# Design review: a nanobody against glutamyl-tRNA amidotransferase

Target, an Acidobacteriota glutamyl-tRNA amidotransferase (possibly a single domain): MNLAEKIQSDLVEAMRAKDELRLSVLRGIKSAIKLKEVEKIRTLDESETIQILQTLVKQRKESIEQFTKGNRPELAAKETKELGIIESYLPRGATEAEMDAAISKAIAETAANSMKQMGAVVKAAKSALQGKTVDGKILSDRVREHLSKLG

Starting nanobody: EVQLVESGGGLVRAGGSLRLSCAASLRLGSGTEYVMGWFRQDPGKEREFVAAIDWEDGITSYPDSVKGRFTISKDNARNAVYLQMNNLKPEDTAVYYCAVVLRDLRAGRFYQYWGQGTQVTVSS

The site centered on a helical stretch of the target, where polar K30, S31, K34 and E37 lay beside hydrophobic L35 and V38, and continued into the I41–T43 loop. All three nanobody CDRs met this surface, as did framework residues F39, F49 and W114. Numbering is sequential along each chain and follows no antibody scheme.

All structures and binding effects were computed, not measured. Each design made replacements in the parent sequence, the best nanobody up to that point.

## 1. I53N and F110L

Binder I53 grazed target L35, while F110 in CDR3 lay against the target's I41–T43 loop. The replacements were predicted to diminish binding. No reliable pose emerged, so contacts could not explain the loss.

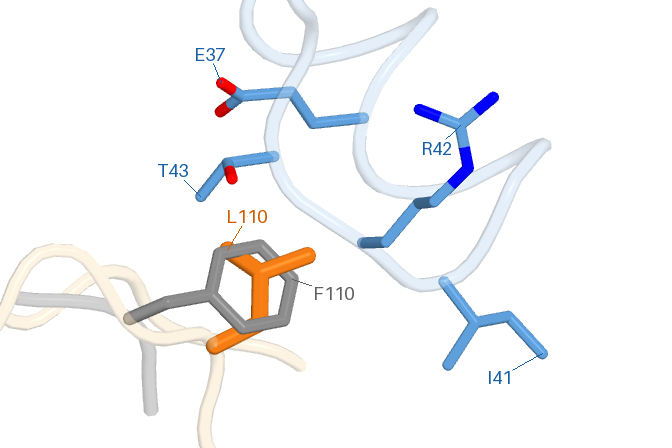
F110L beside target E37 and I41–T43, with the old side chain gray, the new one orange and target residues blue. Here and below, any dashes link polar atoms that lie close in one sampled model; the text goes by what most predictions agree on, which may be fewer bonds.

## 2. D54S and L105A

In CDR2, D54 hydrogen-bonded to target S31 and formed a salt bridge with target K34; in CDR3, L105 skimmed target A4, E5 and Q8. Predicted binding diminished sharply. The pose was uncertain, but serine cannot keep a salt bridge, which may have contributed.

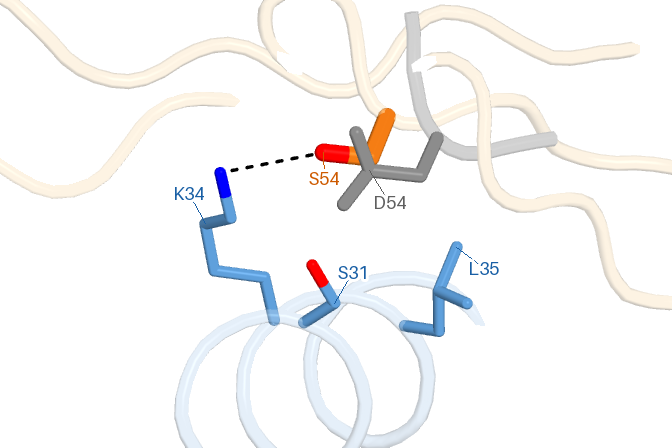
D54S with target S31, K34 and L35.

## 3. D54N and F110W

This design changed binder D54, the partner of target S31 and K34, along with F110 on the target loop. It was predicted to diminish binding and could not be placed reliably. Either the lost charge or the larger ring could have been responsible.

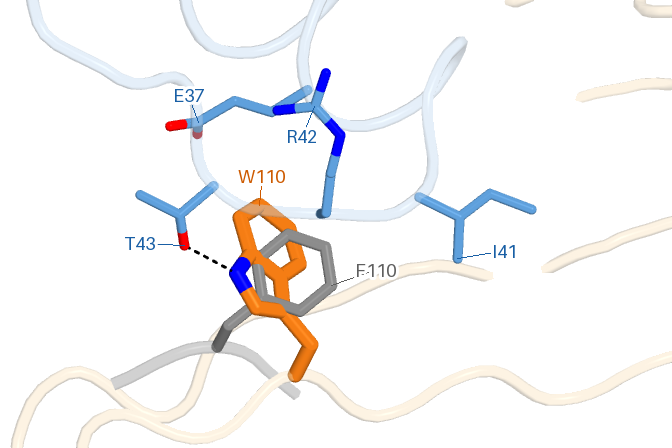
F110W near target E37 and I41–T43.

## 4. D57E and I59H

Both positions lay in CDR2, where D57 hydrogen-bonded to target S31 and I59 rested on target L35. The pair was predicted to boost binding greatly, and this design became the parent sequence.

E57 lay against target R27 and S31, while H59 touched S31 and hydrogen-bonded to it. The longer acid probably reached the arginine more easily as histidine took over the hydrogen bond, though neither replacement was tested alone.

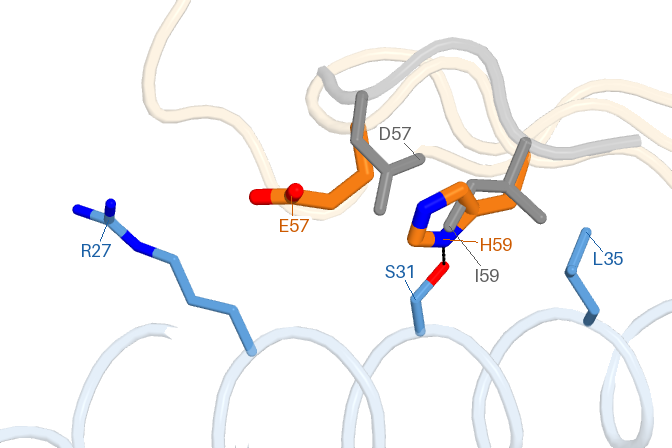
D57E and I59H with target R27, S31 and L35.

## 5. A52F and Q112M

A52 in CDR2 sat against target V38, and Q112 in CDR3 brushed target I41. Replacing them was predicted to diminish binding severely. F52 met V38 and M112 met I41, but framework F39 lost both of those target residues. The added bulk may have displaced existing packing.

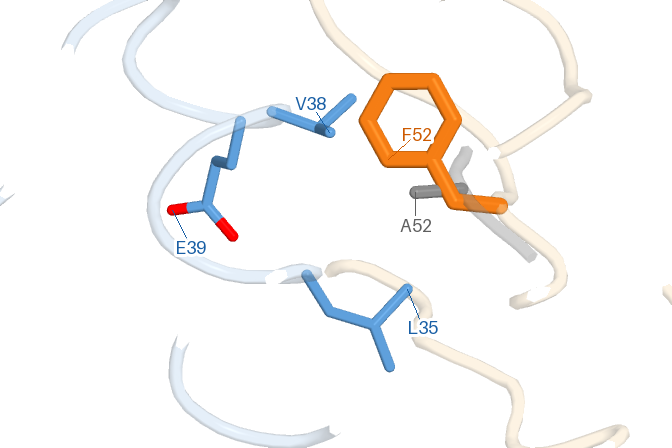
A52F beside target L35, V38 and E39.

## 6. V35I and L105V

V35 in CDR1 contacted target K34 and V38, and binder L105 now leaned on target Q8. Modelled binding diminished. I35 added target L35, whereas V105 held no stable contact, so lost reach at 105 may have outweighed any gain at 35.

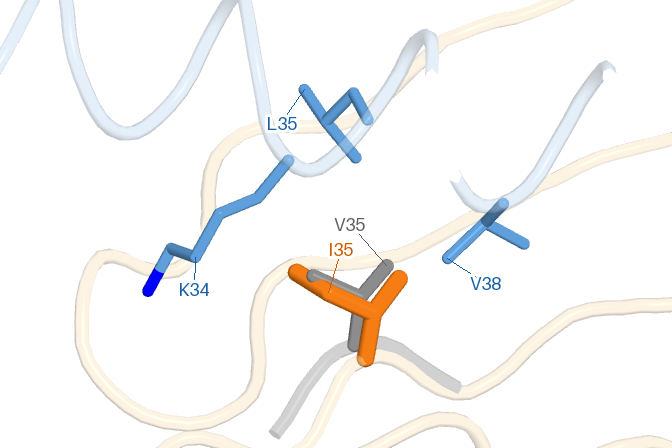
V35I among target K34, L35 and V38.

## 7. L28T and V101M

L28 in CDR1 had no lasting target contact, while V101 in CDR3 touched target V38. These replacements were predicted to boost binding, and both entered the parent sequence.

M101 spanned target V38 and I41, and binder F110 gained target E37. With T28 still off the interface, the long, flexible methionine was the likelier contributor, although its effect was not isolated.

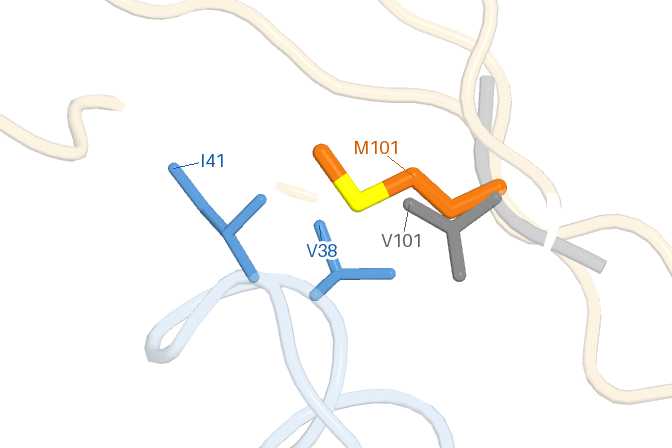
V101M with target V38 and I41.

## 8. E57Q and F110S

Binder E57 met target R27 and S31, and F110 covered target E37 and I41–T43. The design was predicted to diminish binding greatly. Q57 kept the same partners, but S110 only grazed T43, and binder R103 and L105 lost target T43 and Q8, respectively. Removing the ring probably loosened CDR3; the lost charge at 57 may also have mattered.

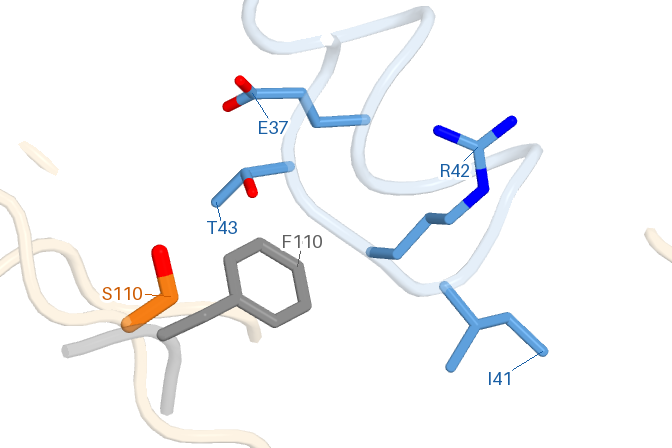
F110S beside target E37 and I41–T43.

## 9. L105I and F110L

In the parent sequence, L105 touched target Q8 and F110 spanned target E37 and the loop. Predicted binding was essentially unchanged, and the pair was not adopted. I105 contacted target E5 and Q8, while L110 kept every partner except T43. Leucine seemed a workable substitute for the ring here, unless a gain at 105 masked a loss.

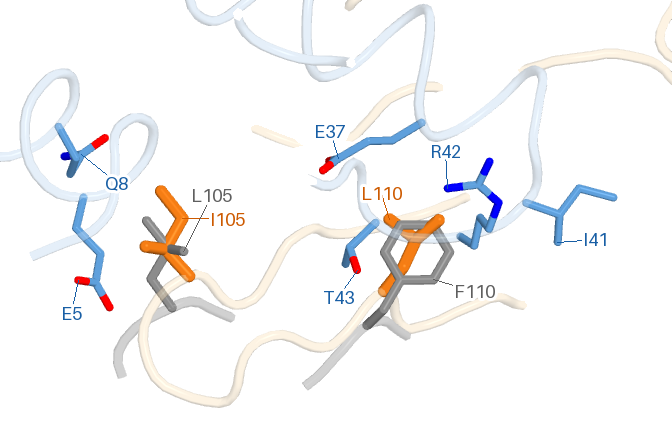
L105I and F110L with target E5, Q8, E37 and I41–T43.

## 10. E57A and S61W

Within CDR2, E57 lay on target R27 and S31, and S61 on target L35. Computed binding diminished steeply. A57 had no stable contact, although W61 reached target S31 and L35. Losing the glutamate, crowding the helix with tryptophan, or both could explain the drop.

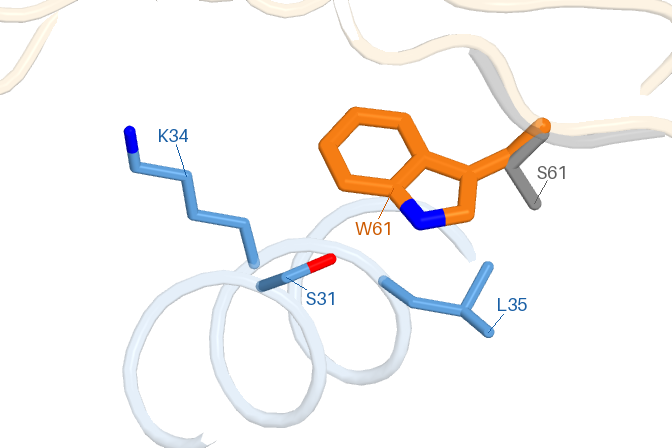
S61W near target S31, K34 and L35, with the old binder overlaid on the new pose.

## 11. E56K and R103L

E56 in CDR2 skirted target R27; R103 in CDR3 formed a salt bridge with target E37 and touched target T43. The replacements were predicted to diminish binding. Neither new side chain engaged the target steadily, and binder L105 and F110 also lost contacts. Leucine may have suited this polar spot poorly, and lysine may have been repelled by R27.

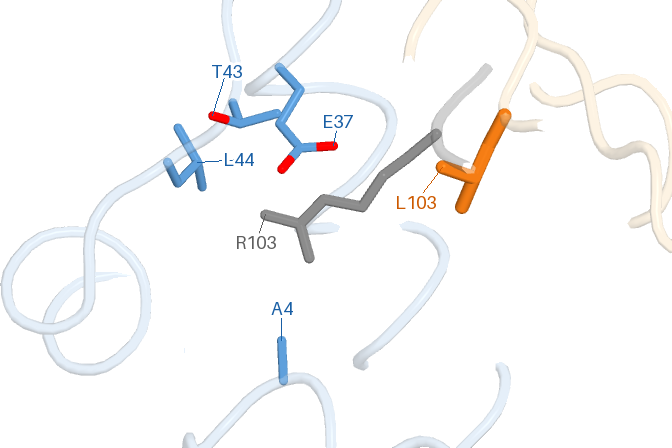
R103L with target A4, E37, T43 and L44.

## 12. A52R and F110Y

Binder A52 lightly touched target L35 and V38, while F110 rested on target E37 and the loop. This pair was predicted to diminish binding heavily and gave no dependable pose. As in design 5, position 52 may have lacked room for a large residue, though tyrosine's hydroxyl could have shared the blame.

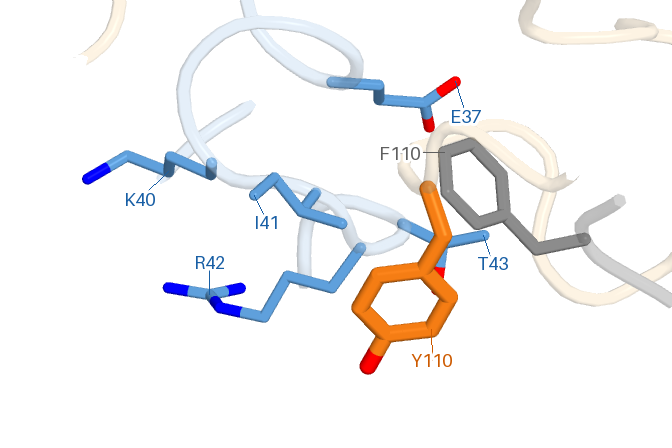
F110Y overlaid on the earlier pose, beside target E37 and K40–T43.

## 13. E33D and R103Q

E33 in CDR1 formed a salt bridge with target K30, as binder R103 did with target E37. Predicted binding held about level, and the parent sequence was retained. D33 paired with both target K30 and K34, while Q103 kept only target T43. Either the E37 bridge was dispensable or the new lysine pairing offset its loss.

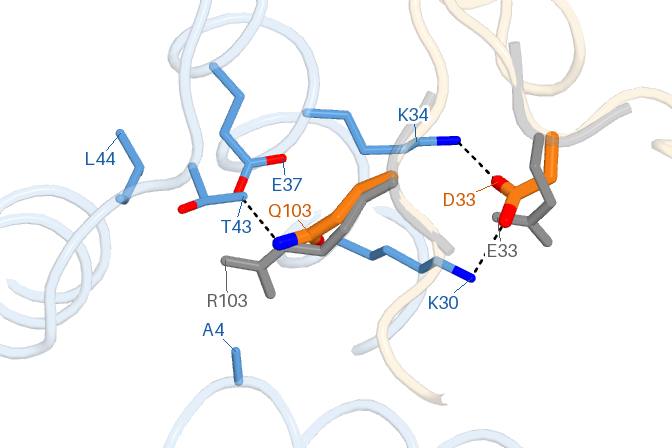
E33D and R103Q with target K30, K34, E37 and T43.

## 14. M101L and F110W

Binder M101 lay across target V38 and I41, and F110 across target E37 and the loop. Modelled binding diminished greatly. L101 retained only V38. W110 shifted onto target K34 and E37, hydrogen-bonding to the latter but leaving the loop. The new bond apparently could not make up for the lost loop packing.

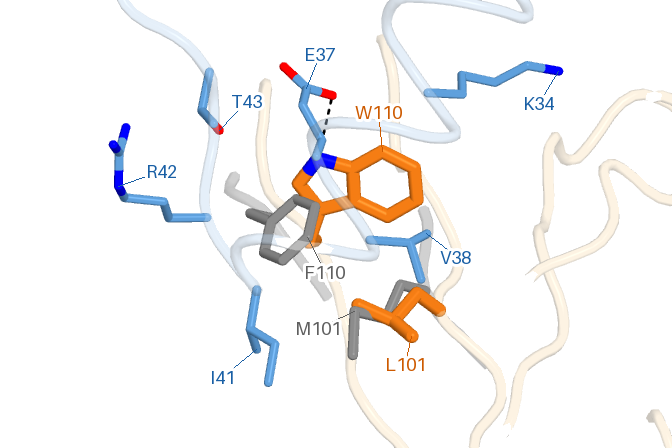
M101L and F110W with target K34, E37, V38 and I41–T43.

## 15. E33L and R103K

Binder E33 and R103 held salt bridges to target K30 and E37, respectively. Replacing them was predicted to diminish binding sharply. No trustworthy pose was available, but since lysine preserved the charge at 103, losing the acid at 33 was the more plausible cause.

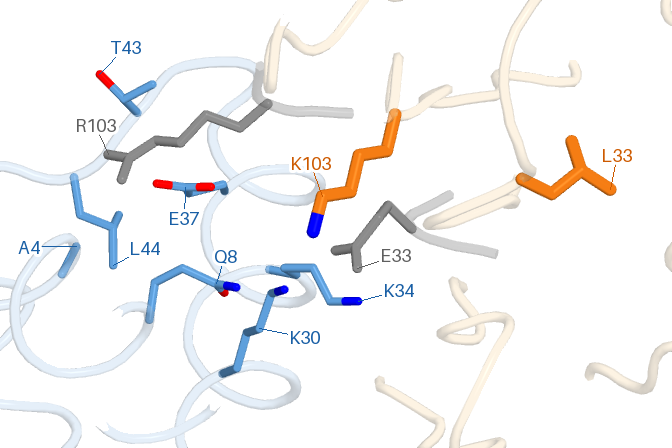
E33L and R103K overlaid on the earlier pose, near target K30, K34, E37 and T43.

## 16. L105I and Q112F

In CDR3, L105 contacted target Q8, and Q112 only just reached target I41. The design was predicted to boost binding and became the parent sequence.

I105 met target A4, Q8 and K30, and F112 covered target V38 and I41. Binder M101 traded target I41 for K34 and E37, while R103 lost target T43 and F110 lost target E37. Phenylalanine plausibly suited the hydrophobic patch, though either replacement could have supplied the gain.

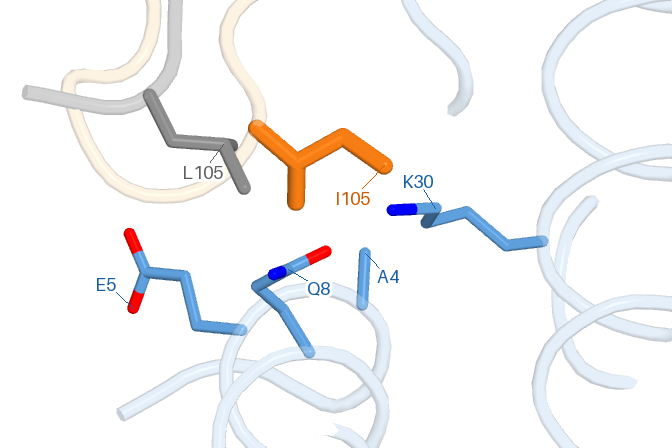
L105I with target A4, E5, Q8 and K30.

## The resulting nanobody and the target's preferences

The best design overall was design 16: EVQLVESGGGLVRAGGSLRLSCAASLRTGSGTEYVMGWFRQDPGKEREFVAAIDWEEGHTSYPDSVKGRFTISKDNARNAVYLQMNNLKPEDTAVYYCAVMLRDIRAGRFYFYWGQGTQVTVSS

It carried L28T, D57E, I59H, V101M, L105I and Q112F, which together were predicted to boost binding greatly over the start, with a confidently modelled interface.

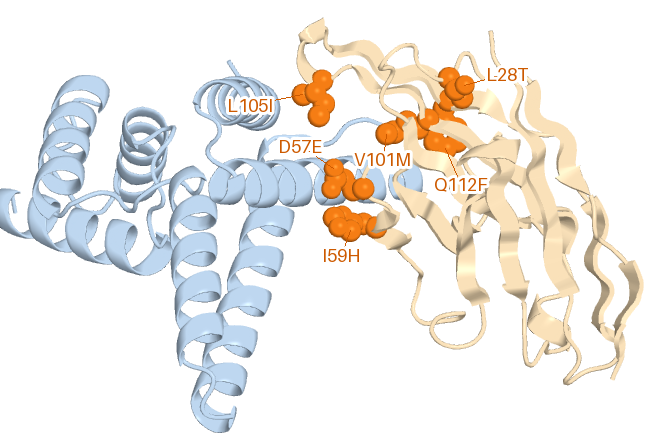
The final complex, with the target pale blue, the binder pale orange and the replaced side chains as orange spheres.

Because replacements came in pairs, preferences at single positions remain inferences. On the polar side of the helix, the predictions favored acids at binder 33 and 54 facing target K30 and K34, with binder E57 reaching target R27 and H59 hydrogen-bonding to target S31. Around target V38 and I41, they favored hydrophobic cover from binder V35, F39, M101, F112 and W114. Elsewhere in CDR3, they favored phenylalanine, or perhaps leucine, at 110 on the target loop, isoleucine or leucine at 105 by target Q8, and arginine or possibly glutamine at 103.

The predictions argued against large side chains at binder 52 or 61, removing the acids at 33, 54 or 57, shortening 105, and placing serine, tyrosine or tryptophan at 110.